Engineer: A phenylalanine sits on a strand of our target, a WYL domain-containing protein from Bacillales, and a nanobody is modelled against it.
The target sequence: MSPVNIEKYVGRKAEIIYQDSKGNFTKRRVSVYSVRDGQVRVLDWGKKSFRTLKEERILSALPFVGRTG
The starting nanobody: QVQLQESGGGLVQAGDSLRLSCAASGRTFSTYMMGWFRQAPGKEREFVAGISSDGGITHYADFVKGRFTISRDNVKNTVYLQMNSLKPEDTAVYYCAADGGSRYGPGAEYSNYWGQGTQVTVSS

This is the structural model for those sequences.
Amino acid sequence: MSPVNIEKYVGRKAEIIYQDSKGNFTKRRVSVYSVRDGQVRVLDWGKKSFRTLKEERILSALPFVGRTG
Amino acid sequence: QVQLQESGGGLVQAGDSLRLSCAASGRTFSTYMMGWFRQAPGKEREFVAGISSDGGITHYADFVKGRFTISRDNVKNTVYLQMNSLKPEDTAVYYCAADGGSRYGPGAEYSNYWGQGTQVTVSS
């Protein structure tokens, strides 16, 4: 279980700290589409693509309402 | 795996409407999140609109400002982009995309599936 409640961001934008598969911590600006079975489906604004993230690797989340592009 | 084919692009005048369609073939369309991206000449690809697998959650880029609507029909395996009040700056190739991420693995960063694109040209 992730220590953050990412489900509250479904339908919203969030800025998260994510631990990638190499162990690096990255800040990501995302729009959250769903949380299911430990998987979080997002638009990653920085990578300009959809991503499926592991809920357990989301270490923090904050509201984000800034412009993305 | 999924294959995507866009249609509905064309040449229109500013203020006109167009409806883009993206037909999906392959397995389990209803489990994929879908979206539209666009790329104008000399610019990076940018997100336009996205929709969750069940259609209940949508997100739009800020430039859309209520002009575009994404929808999906999971019986017809099709996603749509209704584009109203088109402007010359909407001129681009529009790509349909699907999230091809892991269905049960550790993966979170698999590449999306992409269509070949459909050209939208808006003259002033």
């Amino acid at each position: 279980m992730s220590p953050v409640n990412i489900e509250k961001y479904v339908g919203r934008k969030a800025e998260i700290i994510y631990q990638d598969s190499k162990g690096n911590f990255t800040k990501r600006r995302v729009s959250v589409y769903s949380v299911r079975d430990g998987q979080v489906r997002v638009l990653d604004w920085g990578k300009k693509s959809f991503r499926t993230l592991k809920e357990e690797r989301i270490l923090s989340a904050l509201p984000f309402v800034g412009r993305t592009g | 795996q999924v294959q995507l084919q866009e249609s509905g692009g064309g040449l229109v005048q500013a203020g006109d409407s167009l409806r883009l369609s993206c037909a999906a073939s392959g397995r389990t369309f209803s489990t994929y999140m879908m979206g539209w991206f666009r790329q104008a000449p000399g610019k990076e690809r940018e997100f336009v609109a996205g929709i969750s697998s069940d259609g209940g959650i949508t997100h739009y880029a800020d430039f859309v400002k209520g002009r575009f609507t994404i929808s999906r029909d999971n019986v017809k395996n099709t996603v749509y982009l209704q584009m109203n009040s088109l402007k010359p700056e909407d001129t681009a190739v529009y790509y349909c995309a699907a999230d091809g991420g892991s269905r049960y693995g550790p993966g979170a960063e698999y590449s999306n599936y992409w269509g070949q694109g459909t050209q939208v040209t808006v003259s002033s």
Numbering runs sequentially along each chain, with no antibody scheme. What surrounds that phenylalanine?

Analyst: It is the target's F50, on a surface that includes Y33, R41 and L43. The binder's M33 packs against target Y33, R41 and F50. From CDR3, D99 and N112 also touch F50, while I57 and H59 of CDR2 lie around target G11 and Y33. Framework residues F37 and F47 meet target L43. Nothing here has been made or assayed, so every structure and binding effect is a prediction.

Engineer: Each candidate mutates the reference, the best binder so far. What does S52→R/A97→G/R103→M do?

Analyst: Predicted binding is reduced. In the reference, these binder residues only graze target Y33, F50 and Q39, respectively. The candidate has no reliable pose, so its new contacts are unknown. A long arginine might crowd Y33, but the mutations cannot be judged separately.

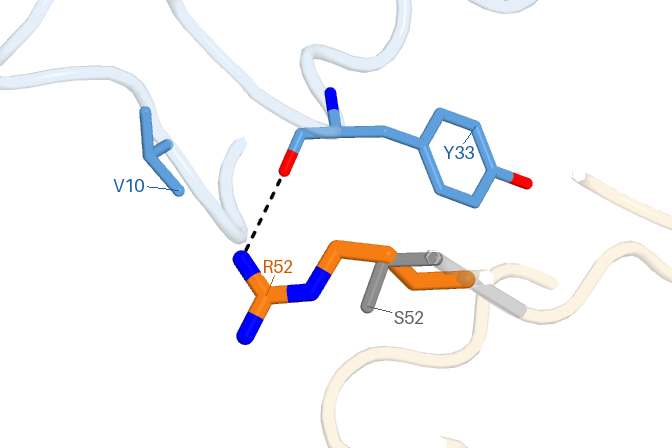
S52→R near target V10 and Y33, with the old side chain gray, the new one orange and target residues blue. In every panel, a dashed line is a polar contact in that particular model; the text counts only contacts that most of the models share.

Engineer: And A97→L/Y104→F?

Analyst: This pair reduces predicted binding. Both positions are in CDR3, with A97 brushing target F50 and Y104 brushing Q39. One mutation adds hydrophobic bulk and the other removes a hydroxyl, but with no dependable placement of the binder, I cannot say which matters.

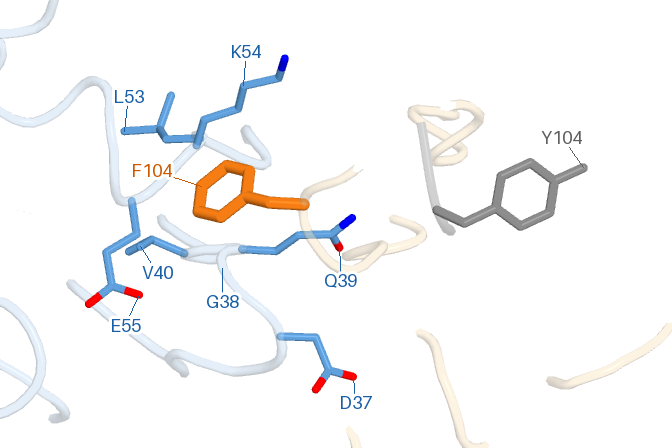
Y104→F, laid onto the reference pose, near target Q39, V40 and K54.

Engineer: What about T31→D/A97→Q/Y110→R?

Analyst: Predicted binding is essentially unchanged. The old residues touch the target only lightly. Now the binder's D31 makes a backbone hydrogen bond with target R41, and Q97 packs on F50 while hydrogen-bonding to its backbone and to S49. However, R110 has no lasting contact where tyrosine grazed target R51, and the binder's D99 loses its salt bridge to R41. Gains and losses may cancel, and the reference stays.

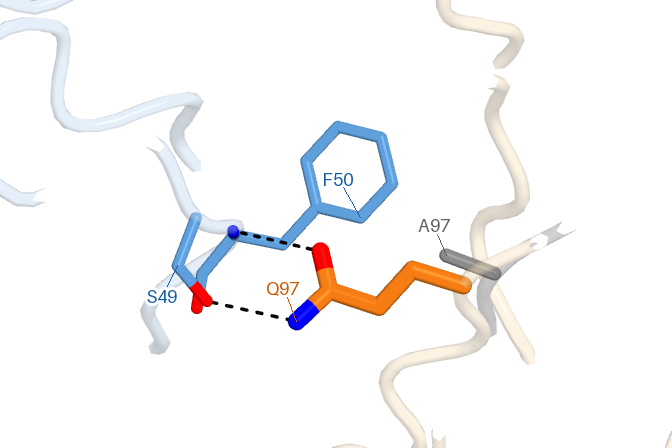
A97→Q beside target S49 and F50.

Engineer: How does M34→W/I57→S/H59→F fare?

Analyst: Predicted binding is greatly reduced, and the arrangement of the complex becomes uncertain. The binder's M34 has little contact with target F50, but I57 packs on V10, G11 and Y33. H59 rests on target G11, R12, S31 and Y33 and hydrogen-bonds to the V32 backbone. Phenylalanine cannot make that bond and serine offers little packing, both plausible costs, though the bulky tryptophan could contribute too.

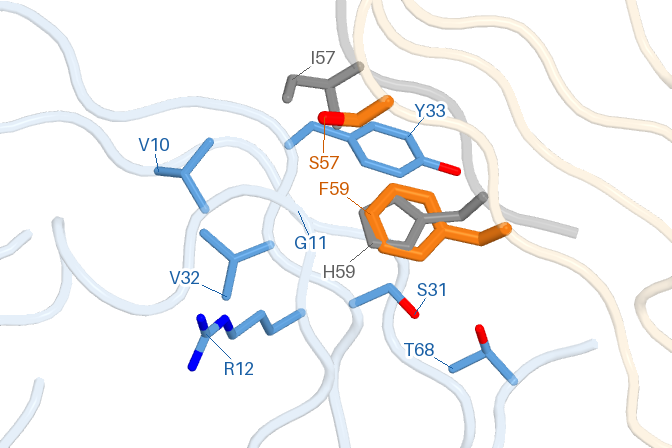
H59→F and I57→S among target V10, G11, V32 and Y33.

Engineer: What happens with I57→V alone?

Analyst: It leaves predicted binding about the same. Valine, one carbon shorter, keeps the packing on target Y33 and gives up V10 and G11, which suggests those contacts add little. The reference keeps isoleucine.

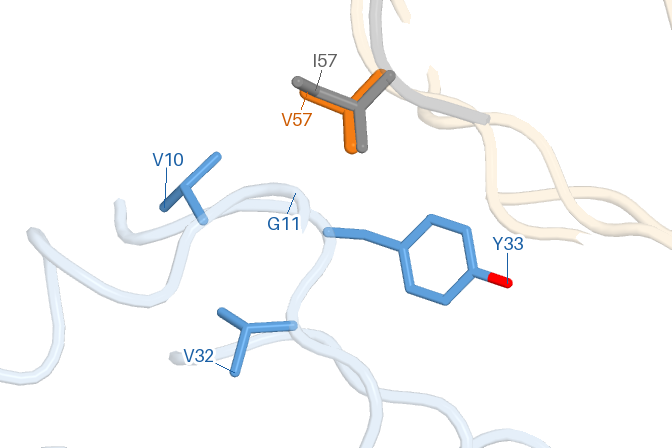
I57→V beside target V10, G11 and Y33.

Engineer: And S52→T/A97→K/S102→K?

Analyst: Here predicted binding is sharply reduced. The binder's S52 sits at the edge of target Y33, A97 at F50, and S102 at Q39 and R41. No convincing pose emerges. The added lysines might be repelled by a site already rich in lysine and arginine, but that is only an inference.

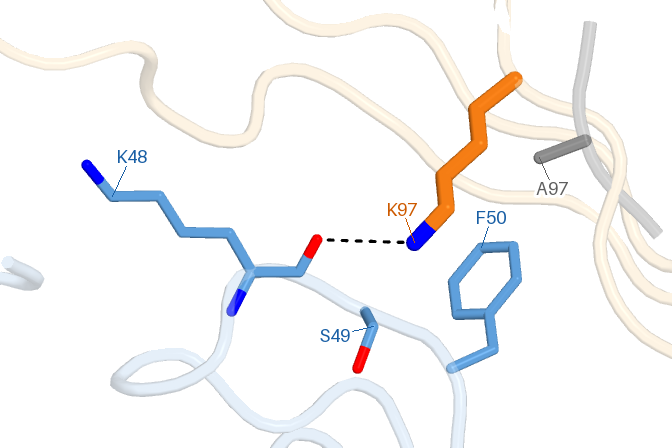
A97→K near target K48, S49 and F50.

Engineer: What do the predictions say about H59→R/D99→K?

Analyst: They show heavily reduced binding and no trustworthy complex. In the reference, the binder's D99 forms a salt bridge with target R41, packs on F50 and hydrogen-bonds to T52. Lysine would put like charges together there. Arginine also replaces the histidine fitted against the target's V32 backbone, so either mutation could be responsible.

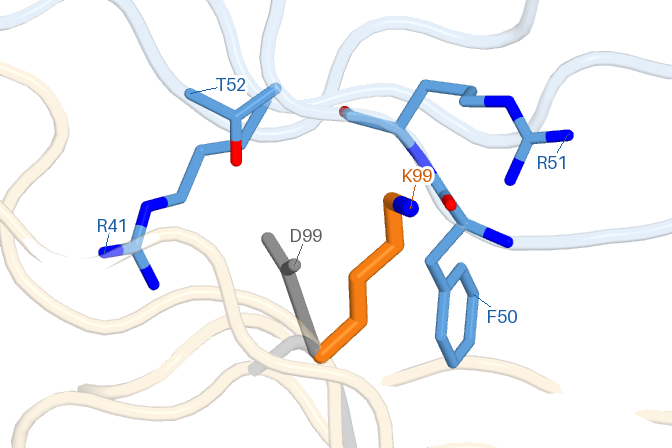
D99→K, laid onto the reference pose, near target R41, F50 and T52.

Engineer: How about M33→D/G107→P/N112→T?

Analyst: Predicted binding is much reduced, with the pose unresolved. The binder's M33 lies against target Y33, R41 and F50, where a carboxylate may be a poor match for the aromatic rings. N112 packs on F50 and hydrogen-bonds to its backbone, which threonine may not reproduce. G107 has no regular contact, but proline could constrain CDR3. These effects cannot be separated.

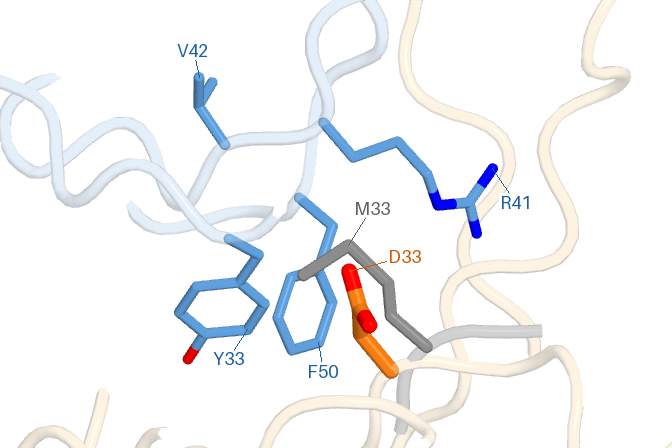
M33→D among target Y33, R41 and F50.

Engineer: What does N112→S do by itself?

Analyst: That one mutation greatly reduces predicted binding. The binder can no longer be placed with confidence. Serine is polar but shorter than asparagine, so it probably cannot supply the same backbone hydrogen bond and packing at target F50.

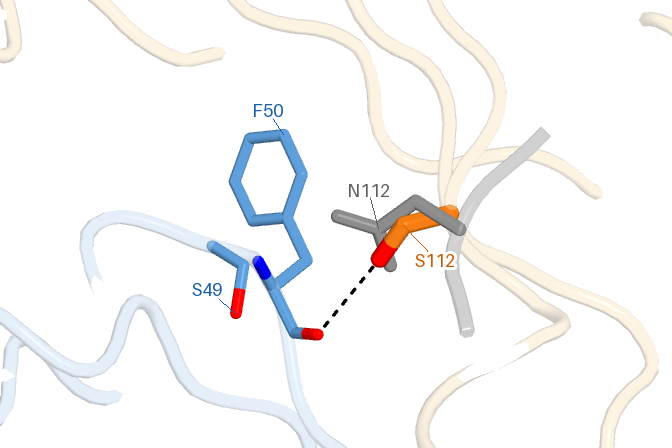
N112→S beside target S49 and F50.

Engineer: And S52→A/P106→I/N112→L?

Analyst: Predicted binding is strongly reduced, without a credible pose. Leucine is close to asparagine in size, but its side chain cannot hydrogen-bond to the target's F50 backbone. Together with the serine result, this suggests position 112 needs both reach and polarity. Still, the binder also loses S52, which skims target Y33, and P106, which has no stable contact but may shape the loop.

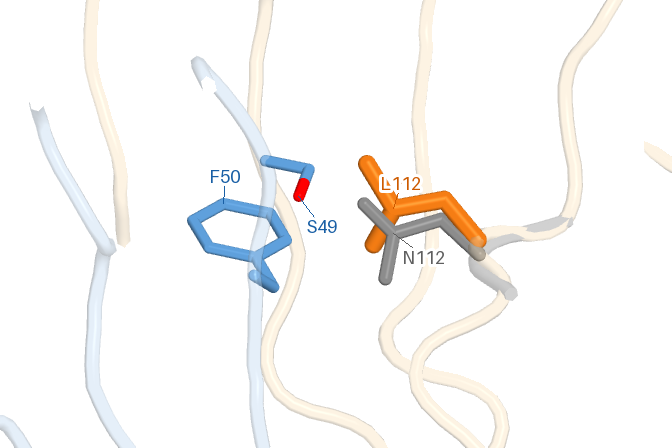
N112→L, laid onto the reference pose, near target S49 and F50.

Engineer: What is the result of Y32→I?

Analyst: Predicted binding is reduced by a wide margin, and no firm pose remains. The binder's Y32 makes only glancing contact with target R41, so the contacts do not explain this. Its ring may help hold CDR1 in shape.

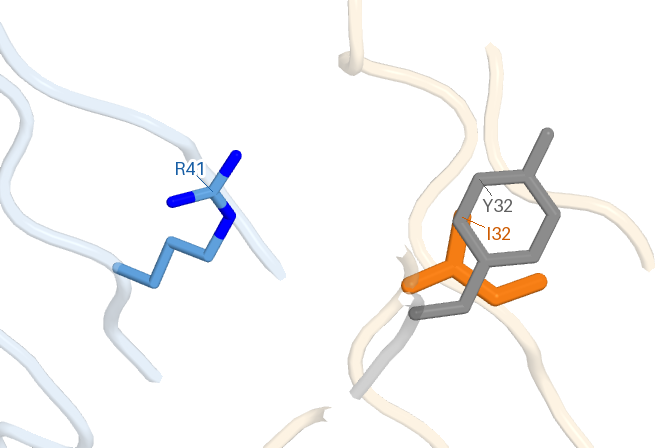
Y32→I near target R41.

Engineer: And S102→L?

Analyst: Leucine there reduces predicted binding. The serine just grazes target Q39 and R41, and the candidate's placement is too uncertain to show a cause. A larger hydrophobic group may fit poorly beside these polar residues.

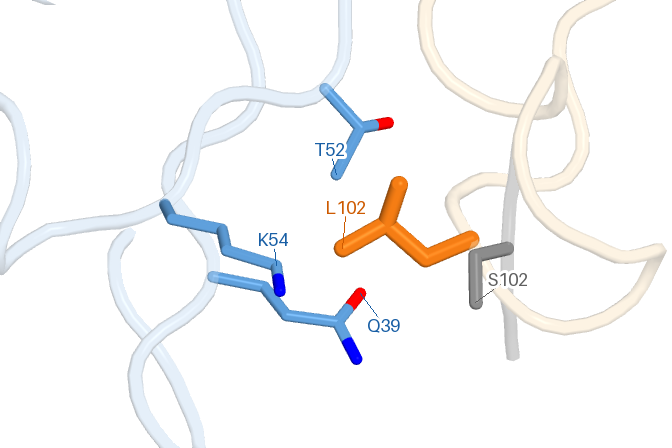
S102→L near target Q39, T52 and K54.

Engineer: What comes of M33→V/I57→V?

Analyst: Predicted binding is greatly improved. The binder's V33 keeps methionine's partners, target Y33, R41 and F50, while V57 retains Y33 and lets go of V10 and G11. The binder's A97 now packs on F50 too. Since I57→V alone made no clear difference, M33→V is the likely driver, at least in this pairing. A compact, less flexible side chain may let the surfaces sit closer. Both mutations enter the reference.

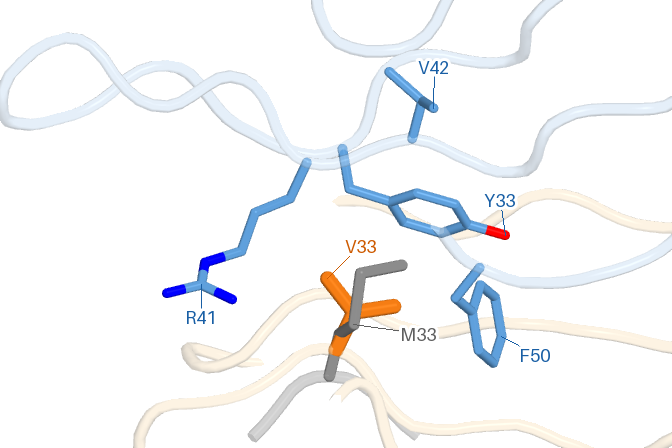
M33→V among target Y33, R41 and F50.

Engineer: On that reference, what does R103→Q do?

Analyst: It improves predicted binding and is carried forward. Neither the arginine nor the glutamine holds a contact with the target in these models, so direct interactions offer no explanation. Removing a positive charge from CDR3 may ease the approach to a basic surface.

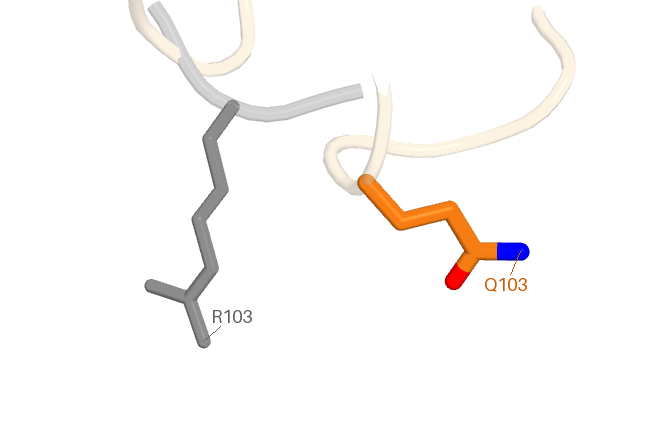
R103→Q, with the old binder laid onto the new pose and no target residue close enough to draw.

Engineer: What about G105→S/G107→E/Y110→D?

Analyst: With these, predicted binding is improved. The binder's E107 hydrogen-bonds to target S21, where glycine had no persistent partner, and position 105 stays out of steady contact. In the reference, Y110 packs on target K47 and R51, and aspartate gives that up. The new bond, added negative charge or a less flexible loop could each help, so the credit is shared. All three join the reference.

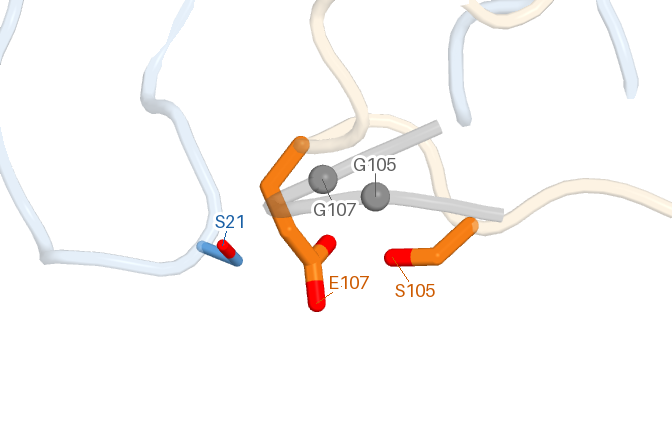
G107→E and G105→S, with target S21.

Engineer: And E109→Y/S111→P?

Analyst: Predicted binding is severely reduced. The binder's E109 makes a backbone hydrogen bond with target R51, which S111 only brushes. The candidate has no clear pose. Proline could bend this stretch of CDR3 away from that bond, and tyrosine removes a negative charge, but neither is isolated.

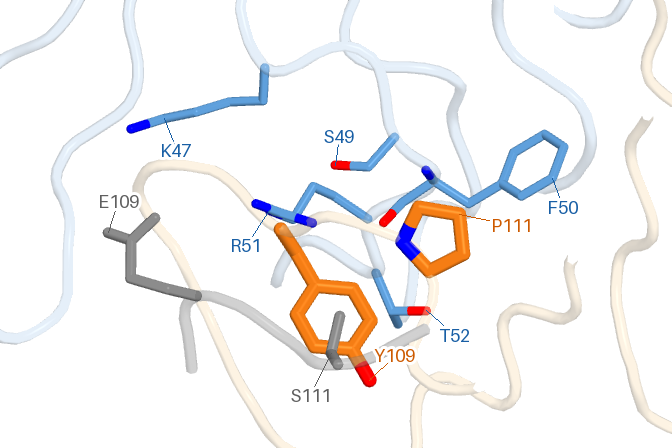
E109→Y and S111→P, laid onto the reference pose, near target K47, F50 and R51.

Engineer: How does G35→F/S52→F/G101→H turn out?

Analyst: It leaves predicted binding far reduced and the binder's position in doubt. The binder's S52 already packs on target Y33, while G35 lies at the edge of F50 and G101 skirts Q39, R41 and T52. Each mutation puts a ring where there was little or no side chain, so crowding is a reasonable guess.

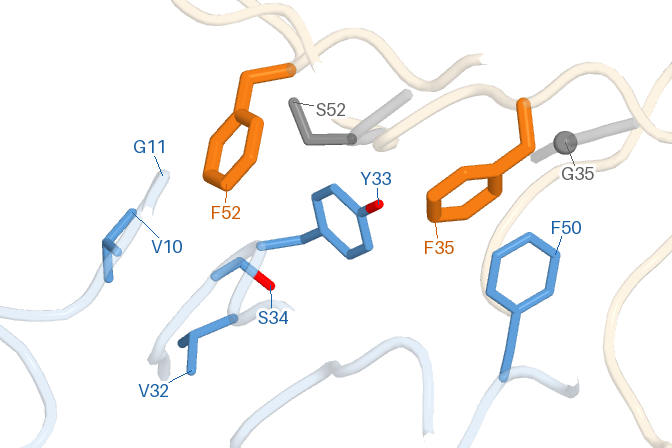
S52→F and G35→F near target Y33 and F50.

Engineer: Which design is best overall?

Analyst: The one carrying M33→V/I57→V/R103→Q/G105→S/G107→E/Y110→D. Its predicted binding is greatly improved over the start, and its modelled interface is confident.
Its sequence: QVQLQESGGGLVQAGDSLRLSCAASGRTFSTYVMGWFRQAPGKEREFVAGISSDGGVTHYADFVKGRFTISRDNVKNTVYLQMNSLKPEDTAVYYCAADGGSQYSPEAEDSNYWGQGTQVTVSS

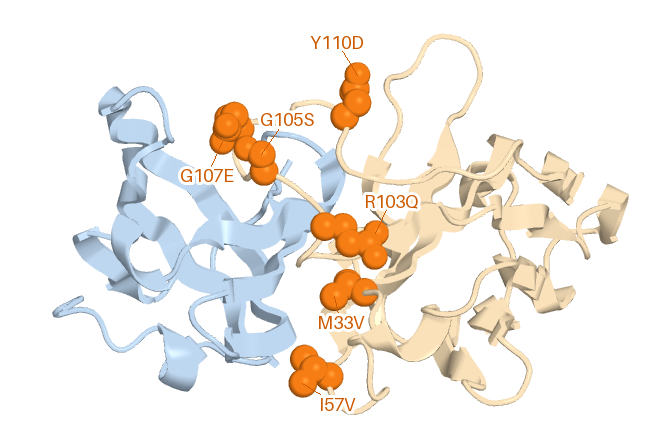
The whole final complex, with the target pale blue, the binder pale orange and side chains that differ from the start as orange spheres.

Engineer: So what does this target want from a binder?

Analyst: The predictions favor close hydrophobic packing around target F50 and Y33. On the binder, that means a compact valine at 33, supported by F37, F47 and A97, with valine or isoleucine at 57. They also favor well-placed polar groups: N112 bonding to the target's F50 backbone, H59 to its V32 backbone, and E107 to S21. Acidic side chains suit the basic surface, with binder D99, D62 and E44 pairing with target R41, K13 and K48, respectively.

The clearest mutations to avoid, each predicted to reduce binding on its own, are N112→S, Y32→I and S102→L. Combined mutations give weaker warnings against added positive charge near the target's basic residues, rings at the binder's small positions 35, 52 and 101, and new prolines in CDR3.